Side-chain swaps in a nanobody against a helix-turn-helix regulator

The target, a helix-turn-helix transcriptional regulator from Campylobacterales: MEAYQKIKMIRKILGLSQEEFASKIGMKQRNYSYLENGQYELSYRVLRSIIETYDVNLCWFWYGKGEMFCK

The starting nanobody, numbered sequentially along its chain: QVQLQESGGGLVQAGGSLRLSCAASGTISRLNFMGWYRQAPGKERELVAGITKSGFIIYADSVKSRFTISRDNAKNTVYLQMNSLKPEDTAVYYCAAYEYGGRIKRYWGQGTQVTVSS

Predicted structure:
Amino acid sequence: MEAYQKIKMIRKILGLSQEEFASKIGMKQRNYSYLENGQYELSYRVLRSIIETYDVNLCWFWYGKGEMFCK
Amino acid sequence: QVQLQESGGGLVQAGGSLRLSCAASGTISRLNFMGWYRQAPGKERELVAGITKSGFIIYADSVKSRFTISRDNAKNTVYLQMNSLKPEDTAVYYCAAYEYGGRIKRYWGQGTQVTVSS
């Protein structure tokens, strides 16, 4: 599963619209939509912002190990 | 507060089937994701399957095509149909539910044992 697909999973699981999700990481909704659909390269800066903002568990994100979110 | 009640675990031979149920009760209007994690002895808990109110579904790769998750919104209940069971599926299965209100809140059931004999 590609990183952009896991980011979409995170947003859907949280129940957020693209606009709501993007605003918390400082992105315009349109640019976020391209990111979530694999049309933009996922930069380190954006990925870090998502992980820190939404408490994503990196072991789950990369390896599917453990819970999706940090404690 | 949210309470999760699991049922449907048990002992089954390899190749067999089981159906797990998880009913949510209490203050459930803000729950979105409901699903299942499993934990085998000596291993980390892992996501098995989940489904949101809108019908977005996730499966772990190891159970894809063998397990089917479904949701009855009227009963606030999720079901996990487990077919073609393998000994590797032996674990305690925990129902999980999430809500988000600026931060994630997680709720867990007590777990139900699934044992698949060879």

The site combines a helix bearing target Met9, Lys12, Ile13 and Leu14 with a loop running from Gly66 to Cys70. The nanobody's CDR1 and CDR2 meet the helix, its framework lies against the loop, and CDR3 touches both, also reaching target Leu16, Lys24 and Tyr54. All structures and outcomes here are computed predictions, not laboratory measurements. Each variant is built on and compared with the reference, the best design up to that point.

Ser54Asp+Tyr100Glu is predicted to improve binding. In CDR2, Ser54 has no lasting contact, whereas Asp54 forms a salt bridge with target Lys12. In CDR3, Tyr100 packs against target Leu14, Leu16 and Tyr54 and hydrogen-bonds to Lys24, while Glu100 only grazes Leu14 and Gly15. Binder Thr52 and Phe56 gain packing on target Lys12 and Lys8 respectively, and Gly101 gains a backbone hydrogen bond with target Leu14. These gains plausibly outweigh the lost ring, although neither swap is tested alone. This variant becomes the reference.

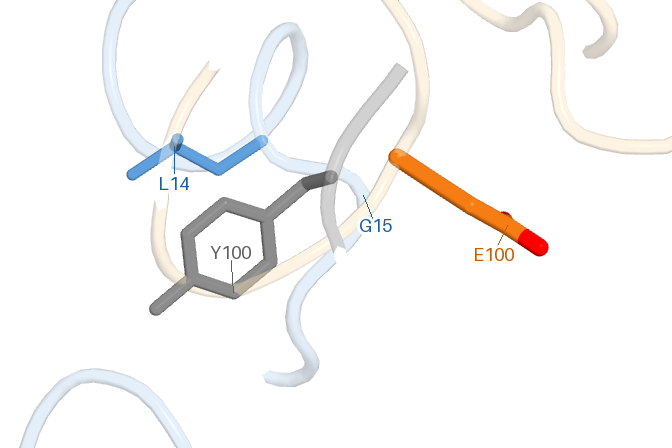
Tyr100Glu near target Leu14 and Gly15, with the old binder laid onto the new pose, the old side chain gray, the new one orange and target residues blue. In every panel, a dashed line is a polar contact in that particular model; only those that persist from model to model count as bonds in the text.

Glu100Asp+Arg103Lys, both in CDR3, is predicted to bind worse. Each swap preserves charge. Asp100 brushes target Leu14 and Gly15 as glutamate does, and neither residue at 103 makes a steady contact. Binder Thr52 loses its packing on target Lys12, but the contacts offer no clear explanation.

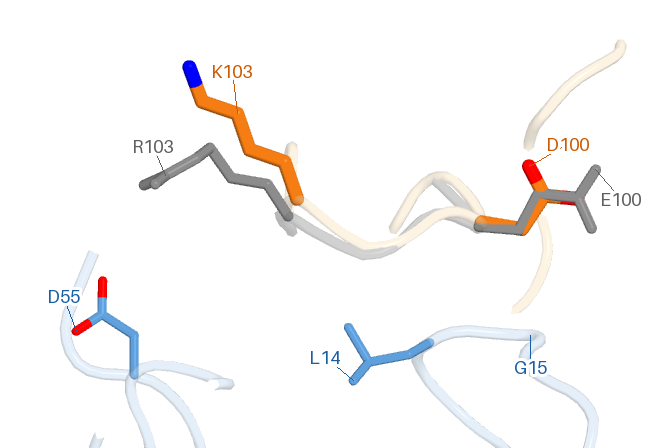
Glu100Asp and Arg103Lys with target Leu14, Gly15 and Asp55.

Thr52Phe+Gly101Tyr is expected to reduce affinity sharply, and the complex cannot be modelled with confidence. In the reference, Thr52 rests on target Lys12 and Gly101 bonds to the backbone of target Leu14. An aromatic ring could crowd either close approach.

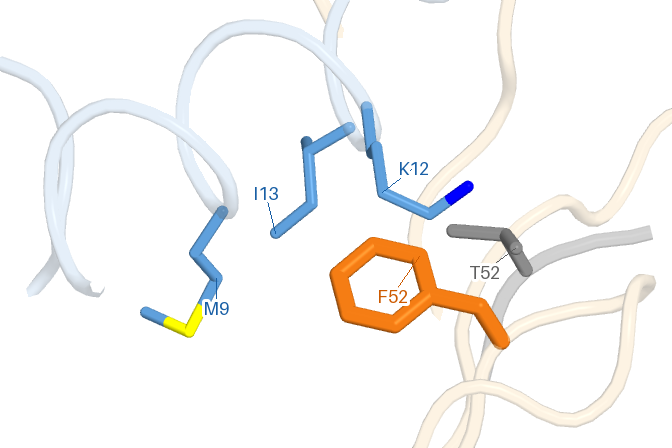
Thr52Phe with target Met9, Lys12 and Ile13.

Ile58Thr+Arg106Lys leaves predicted binding about the same. The smaller Thr58 in CDR2 keeps target Met9 but loses Ile13. In CDR3, Lys106 retains arginine's salt bridge to target Glu67 and its hydrogen bond to the Phe69 backbone, losing the one to Cys70. Binder Thr52 again leaves target Lys12, so that contact appears dispensable. Keeping a positive charge at 106 may be what matters, but the reference stands.

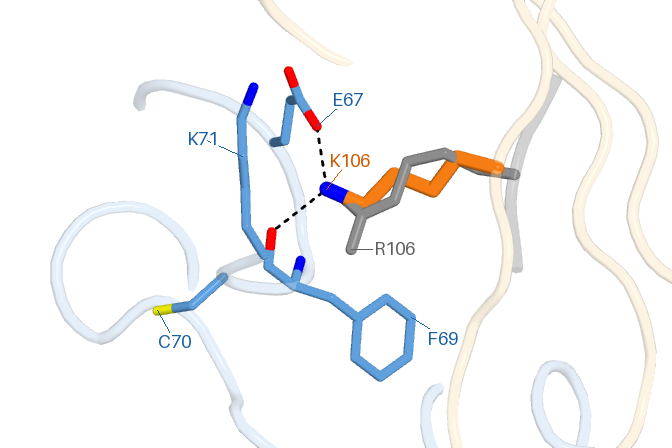
Arg106Lys with target Glu67, Phe69, Cys70 and Lys71.

Glu99Asp+Gly101Asn is predicted to impair binding. Shortening CDR3 residue 99 removes a faint contact with target Ile13, while Asn101 keeps the backbone bond to target Leu14. Such small differences do not readily account for the decline.

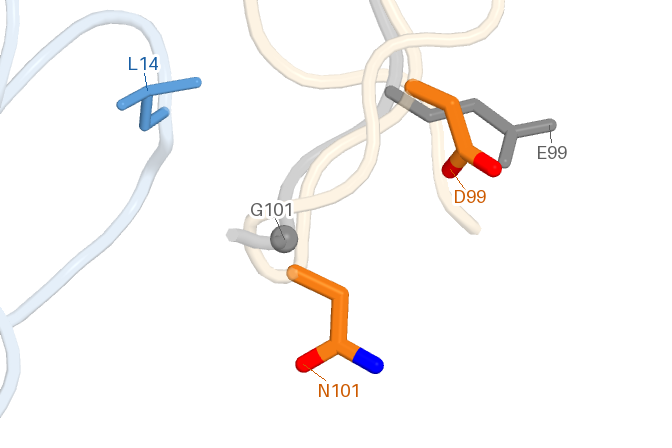
Gly101Asn and Glu99Asp with target Leu14.

Tyr98Phe+Arg106Asn is predicted to bind far worse. Tyr98 in CDR3 packs on target Ile13 and Phe69, but Phe98 keeps only Ile13. The short, neutral Asn106 loses the salt bridge to target Glu67 and the bonds to the Phe69 and Cys70 backbone. Framework Tyr37 and Leu47 also stop packing on target Glu67 and Met68. Given the tolerance of lysine at 106, lost charge and reach are a likely cause, though the missing hydroxyl at 98 may contribute.

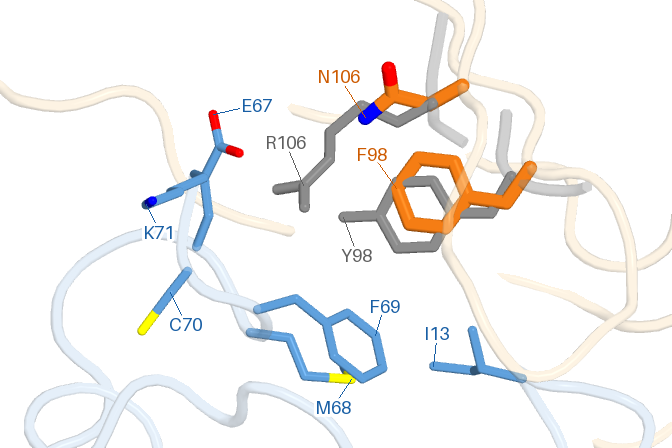
Tyr98Phe and Arg106Asn with target Ile13, Glu67, Met68, Phe69, Cys70 and Lys71.

With Phe33His+Gly101Thr, affinity is expected to fall steeply, and no reliable binding arrangement emerges. Phe33 in CDR1 normally packs on target Ile13, a nonpolar partner less suited to histidine. Threonine's branched side chain could also restrict the backbone where Gly101 meets target Leu14.

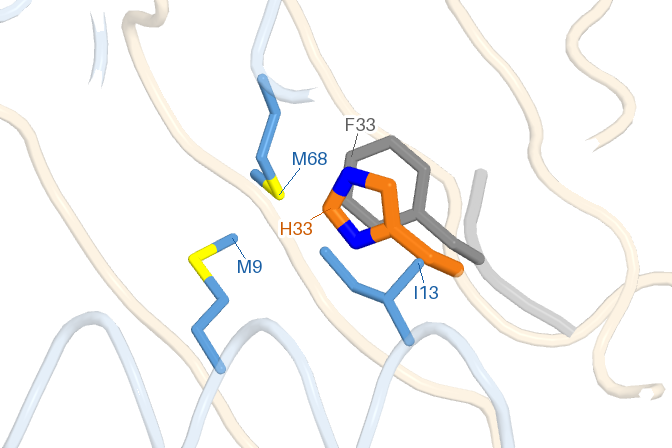
Phe33His with target Met9, Ile13 and Met68.

Phe33Trp+Tyr98Asn is predicted to impair binding severely. Trp33 still packs on target Ile13, but Asn98 scarcely reaches it and loses Phe69. Binder Tyr37 and Leu47 lose their packing on the target loop, and Arg106 loses its bond to the target Phe69 backbone. The ring at 98 may help seat helix and loop together, although the bulkier Trp33 could also disturb the fit.

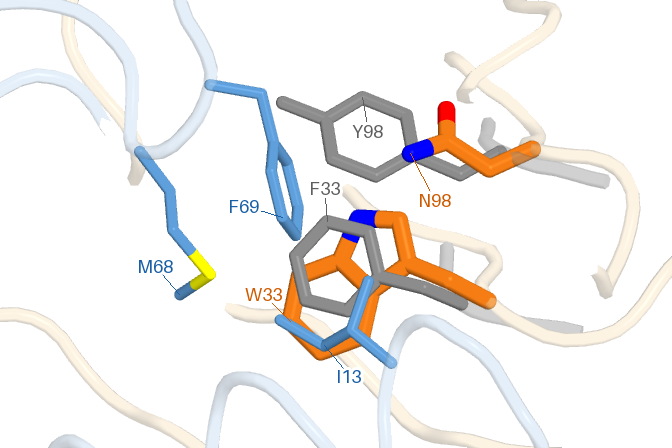
Tyr98Asn and Phe33Trp with target Ile13, Met68 and Phe69.

Thr52Val+Glu100Tyr has little effect on predicted affinity. Val52 adds target Ile13 to its Lys12 contact, Tyr100 recovers target Leu14, Leu16 and the Lys24 hydrogen bond, and Arg106 gains packing on target Phe69. In exchange, binder Phe56 loses target Lys8, and both Gly101 and Ile104 lose their hold on target Leu14. Gains and losses seem to cancel, and the reference is unchanged.

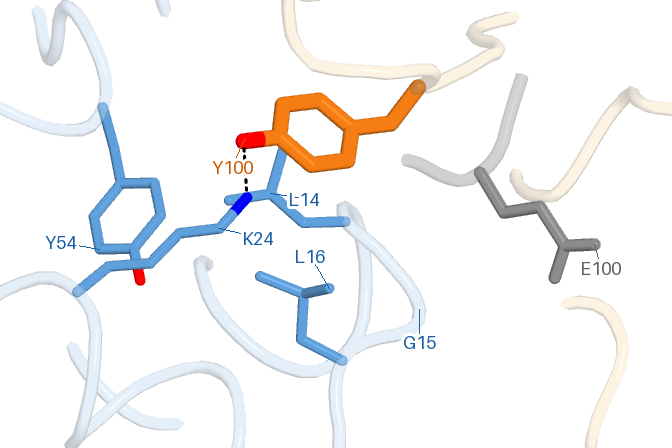
Glu100Tyr with target Leu14, Gly15, Leu16, Lys24 and Tyr54.

Gly101Ser+Ile104Pro is expected to reduce affinity greatly. Ser101 only skims target Leu14, without the backbone bond. Pro104 keeps isoleucine's contacts with target Leu14 and Phe69 and adds Ile13, while binder Ile58 shifts from target Ile13 to Met1. However, Asn32 and Arg106 lose their bonds to the backbone of target Ile13 and Phe69 respectively. Proline's rigid ring may reshape CDR3, with effects that spread across the interface.

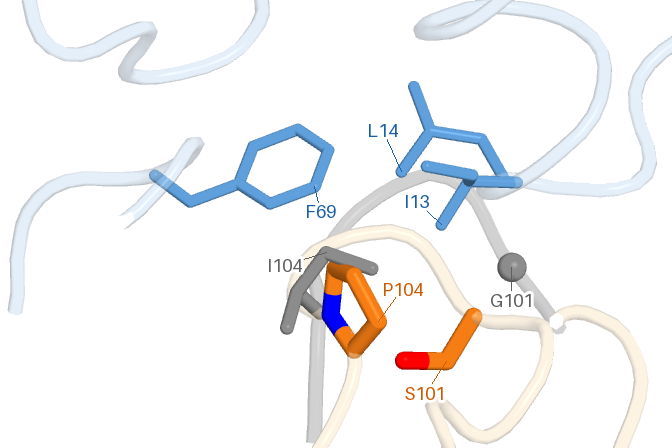
Ile104Pro and Gly101Ser with target Ile13, Leu14 and Phe69.

Thr52Asn+Gly101Glu is predicted to bind much worse, with the nanobody's placement left uncertain. Asparagine may pack less well than threonine along target Lys12, and glutamate puts bulk and charge where glycine approaches the nonpolar target Leu14. Either could be responsible.

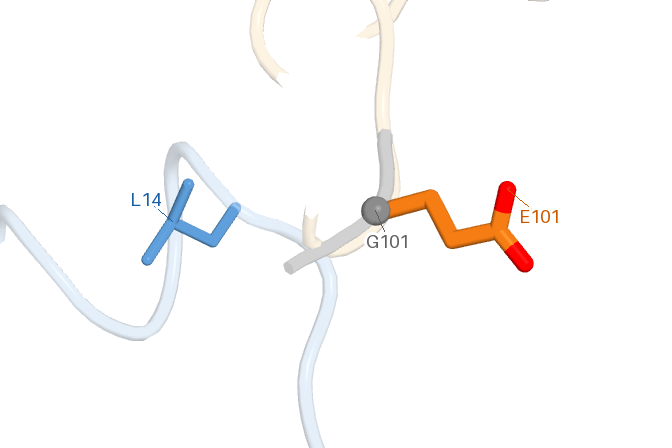
Gly101Glu with target Leu14.

Asn32Asp+Gly102Asp is predicted to impair binding. Asn32 in CDR1 hydrogen-bonds to the backbone of target Lys12 and Ile13, whereas Asp32 barely meets Lys12. Aspartate cannot donate to backbone carbonyls as an amide can, which may explain the loss. Asp102 trades glycine's light contacts around target Leu14 and Lys24 for a faint one with Ile13. Binder Phe33 and Thr52 pick up target Met9, but Ile58 loses target Ile13, Gly101 its bond to Leu14, and Arg106 its bond to Phe69.

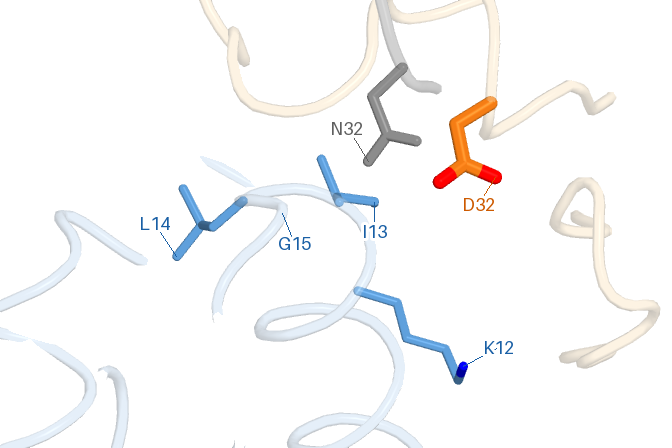
Asn32Asp with target Lys12, Ile13, Leu14 and Gly15.

For Glu100Asp+Gly102Ala, predicted binding is essentially unchanged. Asp100 again touches the target only lightly, and Thr52 loses target Lys12. Alanine's methyl group turns glancing contacts with target Lys24 and Tyr54 into packing. There seems to be room for a small side chain at 102, but the pair is not carried forward.

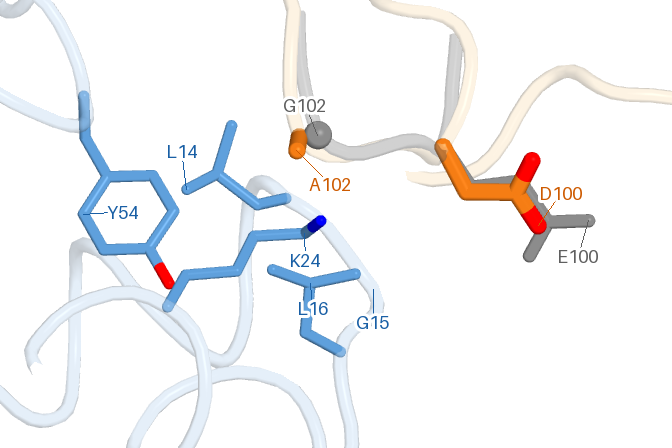
Gly102Ala and Glu100Asp with target Leu14, Gly15, Leu16, Lys24 and Tyr54.

Thr52Leu+Tyr98Asn is expected to reduce affinity markedly and yields no dependable model of the complex. Asparagine again removes the ring that spans target Ile13 and Phe69. That loss might suffice, so leucine's fit against target Lys12 remains unknown.

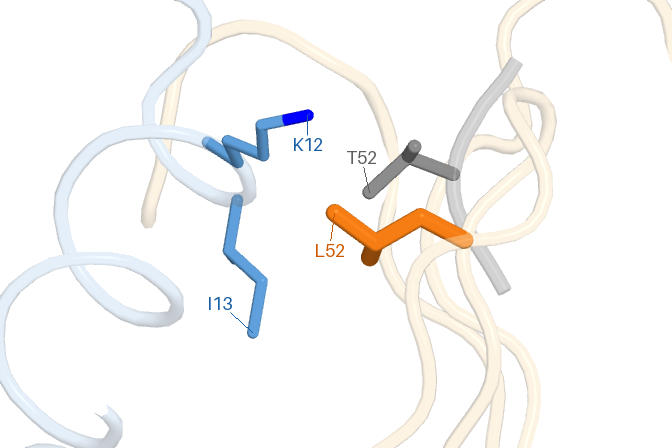
Thr52Leu with target Lys12 and Ile13.

Thr52Val+Ile57Leu, both in CDR2, is expected to enhance affinity. Valine has threonine's shape with a methyl in place of the hydroxyl, and it packs on target Ile13 as well as Lys12. Neither residue at 57 contacts the target steadily. The added nonpolar packing is the likelier cause, though an indirect effect of Leu57 is possible, and valine brought no net gain alongside Tyr100. This variant becomes the reference.

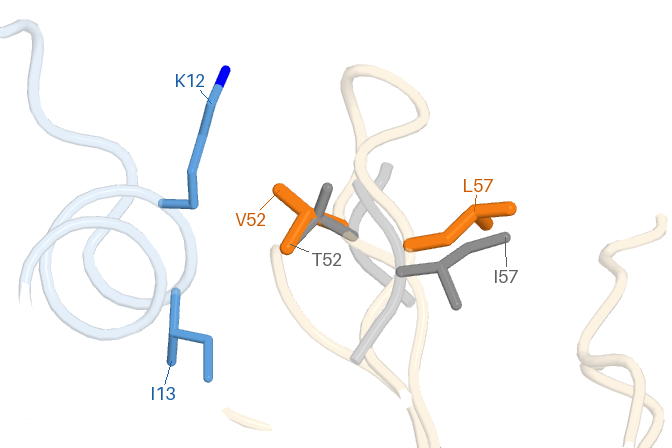
Thr52Val and Ile57Leu with target Lys12 and Ile13.

Glu100Tyr+Gly101Ser is predicted to bind about as well as this reference, which is retained. Where Glu100 grazes target Leu14, Tyr100 packs on Leu14 and Leu16 and hydrogen-bonds to Lys24. Ser101 gives up glycine's backbone bond to target Leu14. Tyrosine packing and that bond look like alternative ways to hold the same patch, so glycine is not essential in every setting.

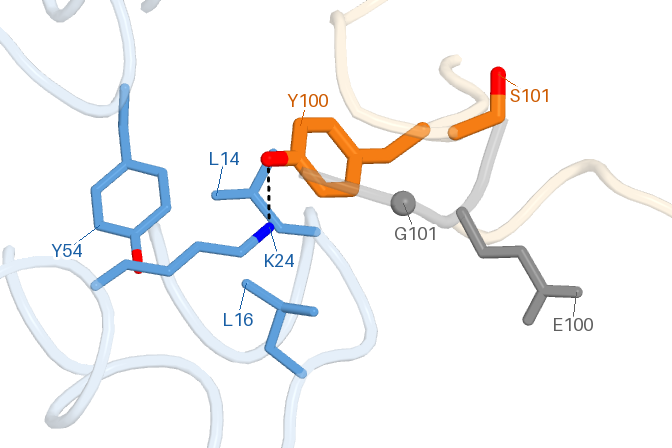
Glu100Tyr and Gly101Ser with target Leu14, Leu16, Lys24 and Tyr54.

Asn32Met+Arg106Phe is predicted to bind far worse, and no trustworthy pose results. The original side chains bond to the backbone of the target helix and loop respectively, and Arg106 also pairs with target Glu67. Nonpolar replacements cannot reproduce these interactions, so both anchors are probably lost.

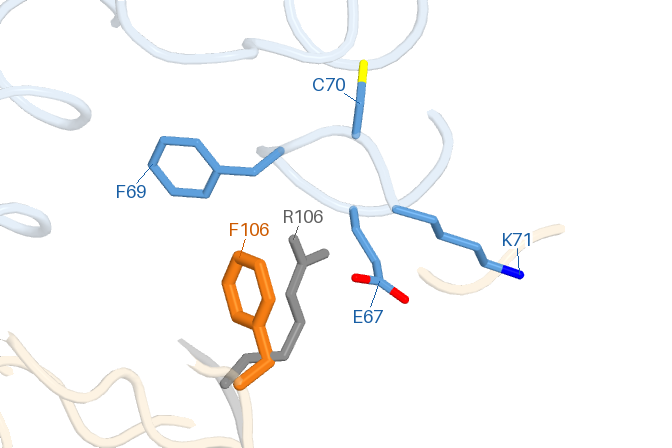
Arg106Phe with target Glu67, Phe69, Cys70 and Lys71, the variant laid onto the earlier design's pose.

Asn32Lys+Ile58Glu is predicted to impair binding greatly. Lys32 packs on target Ile13 but lacks asparagine's backbone bonds. Glu58 keeps target Met9 and exchanges Ile13 for Met1, placing a charge beside nonpolar side chains. Binder Val52 loses target Ile13, and Gly101 its bond to target Leu14. New packing by Phe33 and Tyr98 on target Met68, and by Arg106 on target Phe69, apparently cannot compensate.

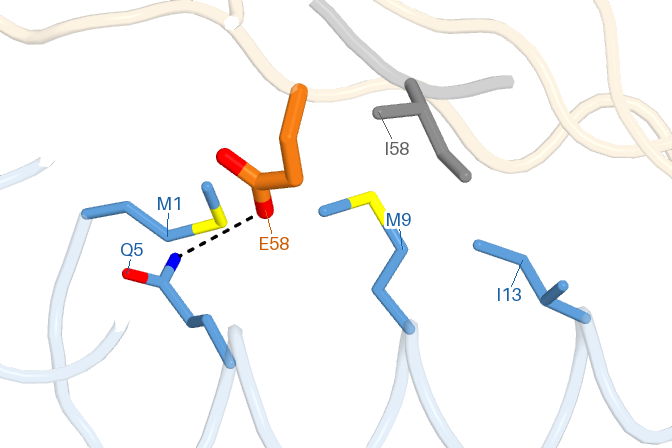
Ile58Glu with target Met1, Gln5, Met9 and Ile13.

The best design carries Thr52Val+Ser54Asp+Ile57Leu+Tyr100Glu. It is predicted to bind far better than the starting nanobody, with moderate confidence in the modelled interface.

Its sequence is: QVQLQESGGGLVQAGGSLRLSCAASGTISRLNFMGWYRQAPGKERELVAGIVKDGFLIYADSVKSRFTISRDNAKNTVYLQMNSLKPEDTAVYYCAAYEEGGRIKRYWGQGTQVTVSS

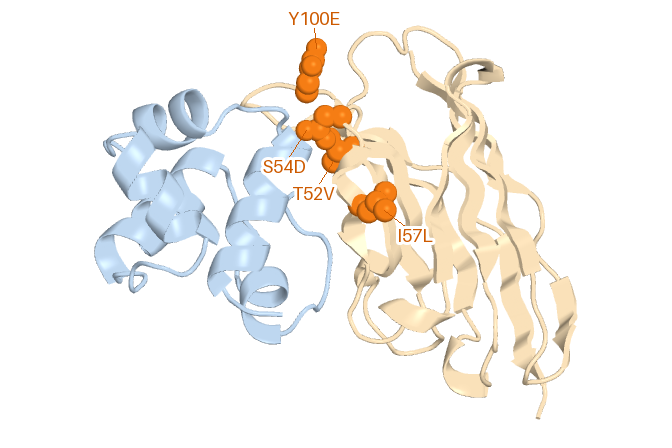
The whole final complex, with the target pale blue, the binder pale orange and side chains that differ from the start as orange spheres.

On the target helix, the predictions favor nonpolar packing around Met9 and Ile13, supplied by binder Phe33, Val52, Phe56 and Ile58, with Tyr98 spanning Ile13 and Phe69. They also favor an amide at binder position 32 for the backbone of target Lys12 and Ile13, and an acid at 54 for the Lys12 side chain. Target Leu14 is held by binder Ile104 and the Gly101 backbone, with tyrosine at 100 offering a comparable alternative to that backbone bond.

On the target loop, the predictions favor a long, positive side chain at binder position 106, arginine or lysine, to pair with Glu67 and bond to the neighboring backbone. Framework Tyr37, Glu44, Arg45, Leu47 and Trp108 complete the contact with target Gly66 through Met68.

Because every swap is tested in a pair, the cautions are provisional. The predictions argue against replacing the binder's Asn32 or Tyr98, neutralizing 106, or introducing a charge at 58, proline at 104, or side chains larger than valine at 52 or serine at 101.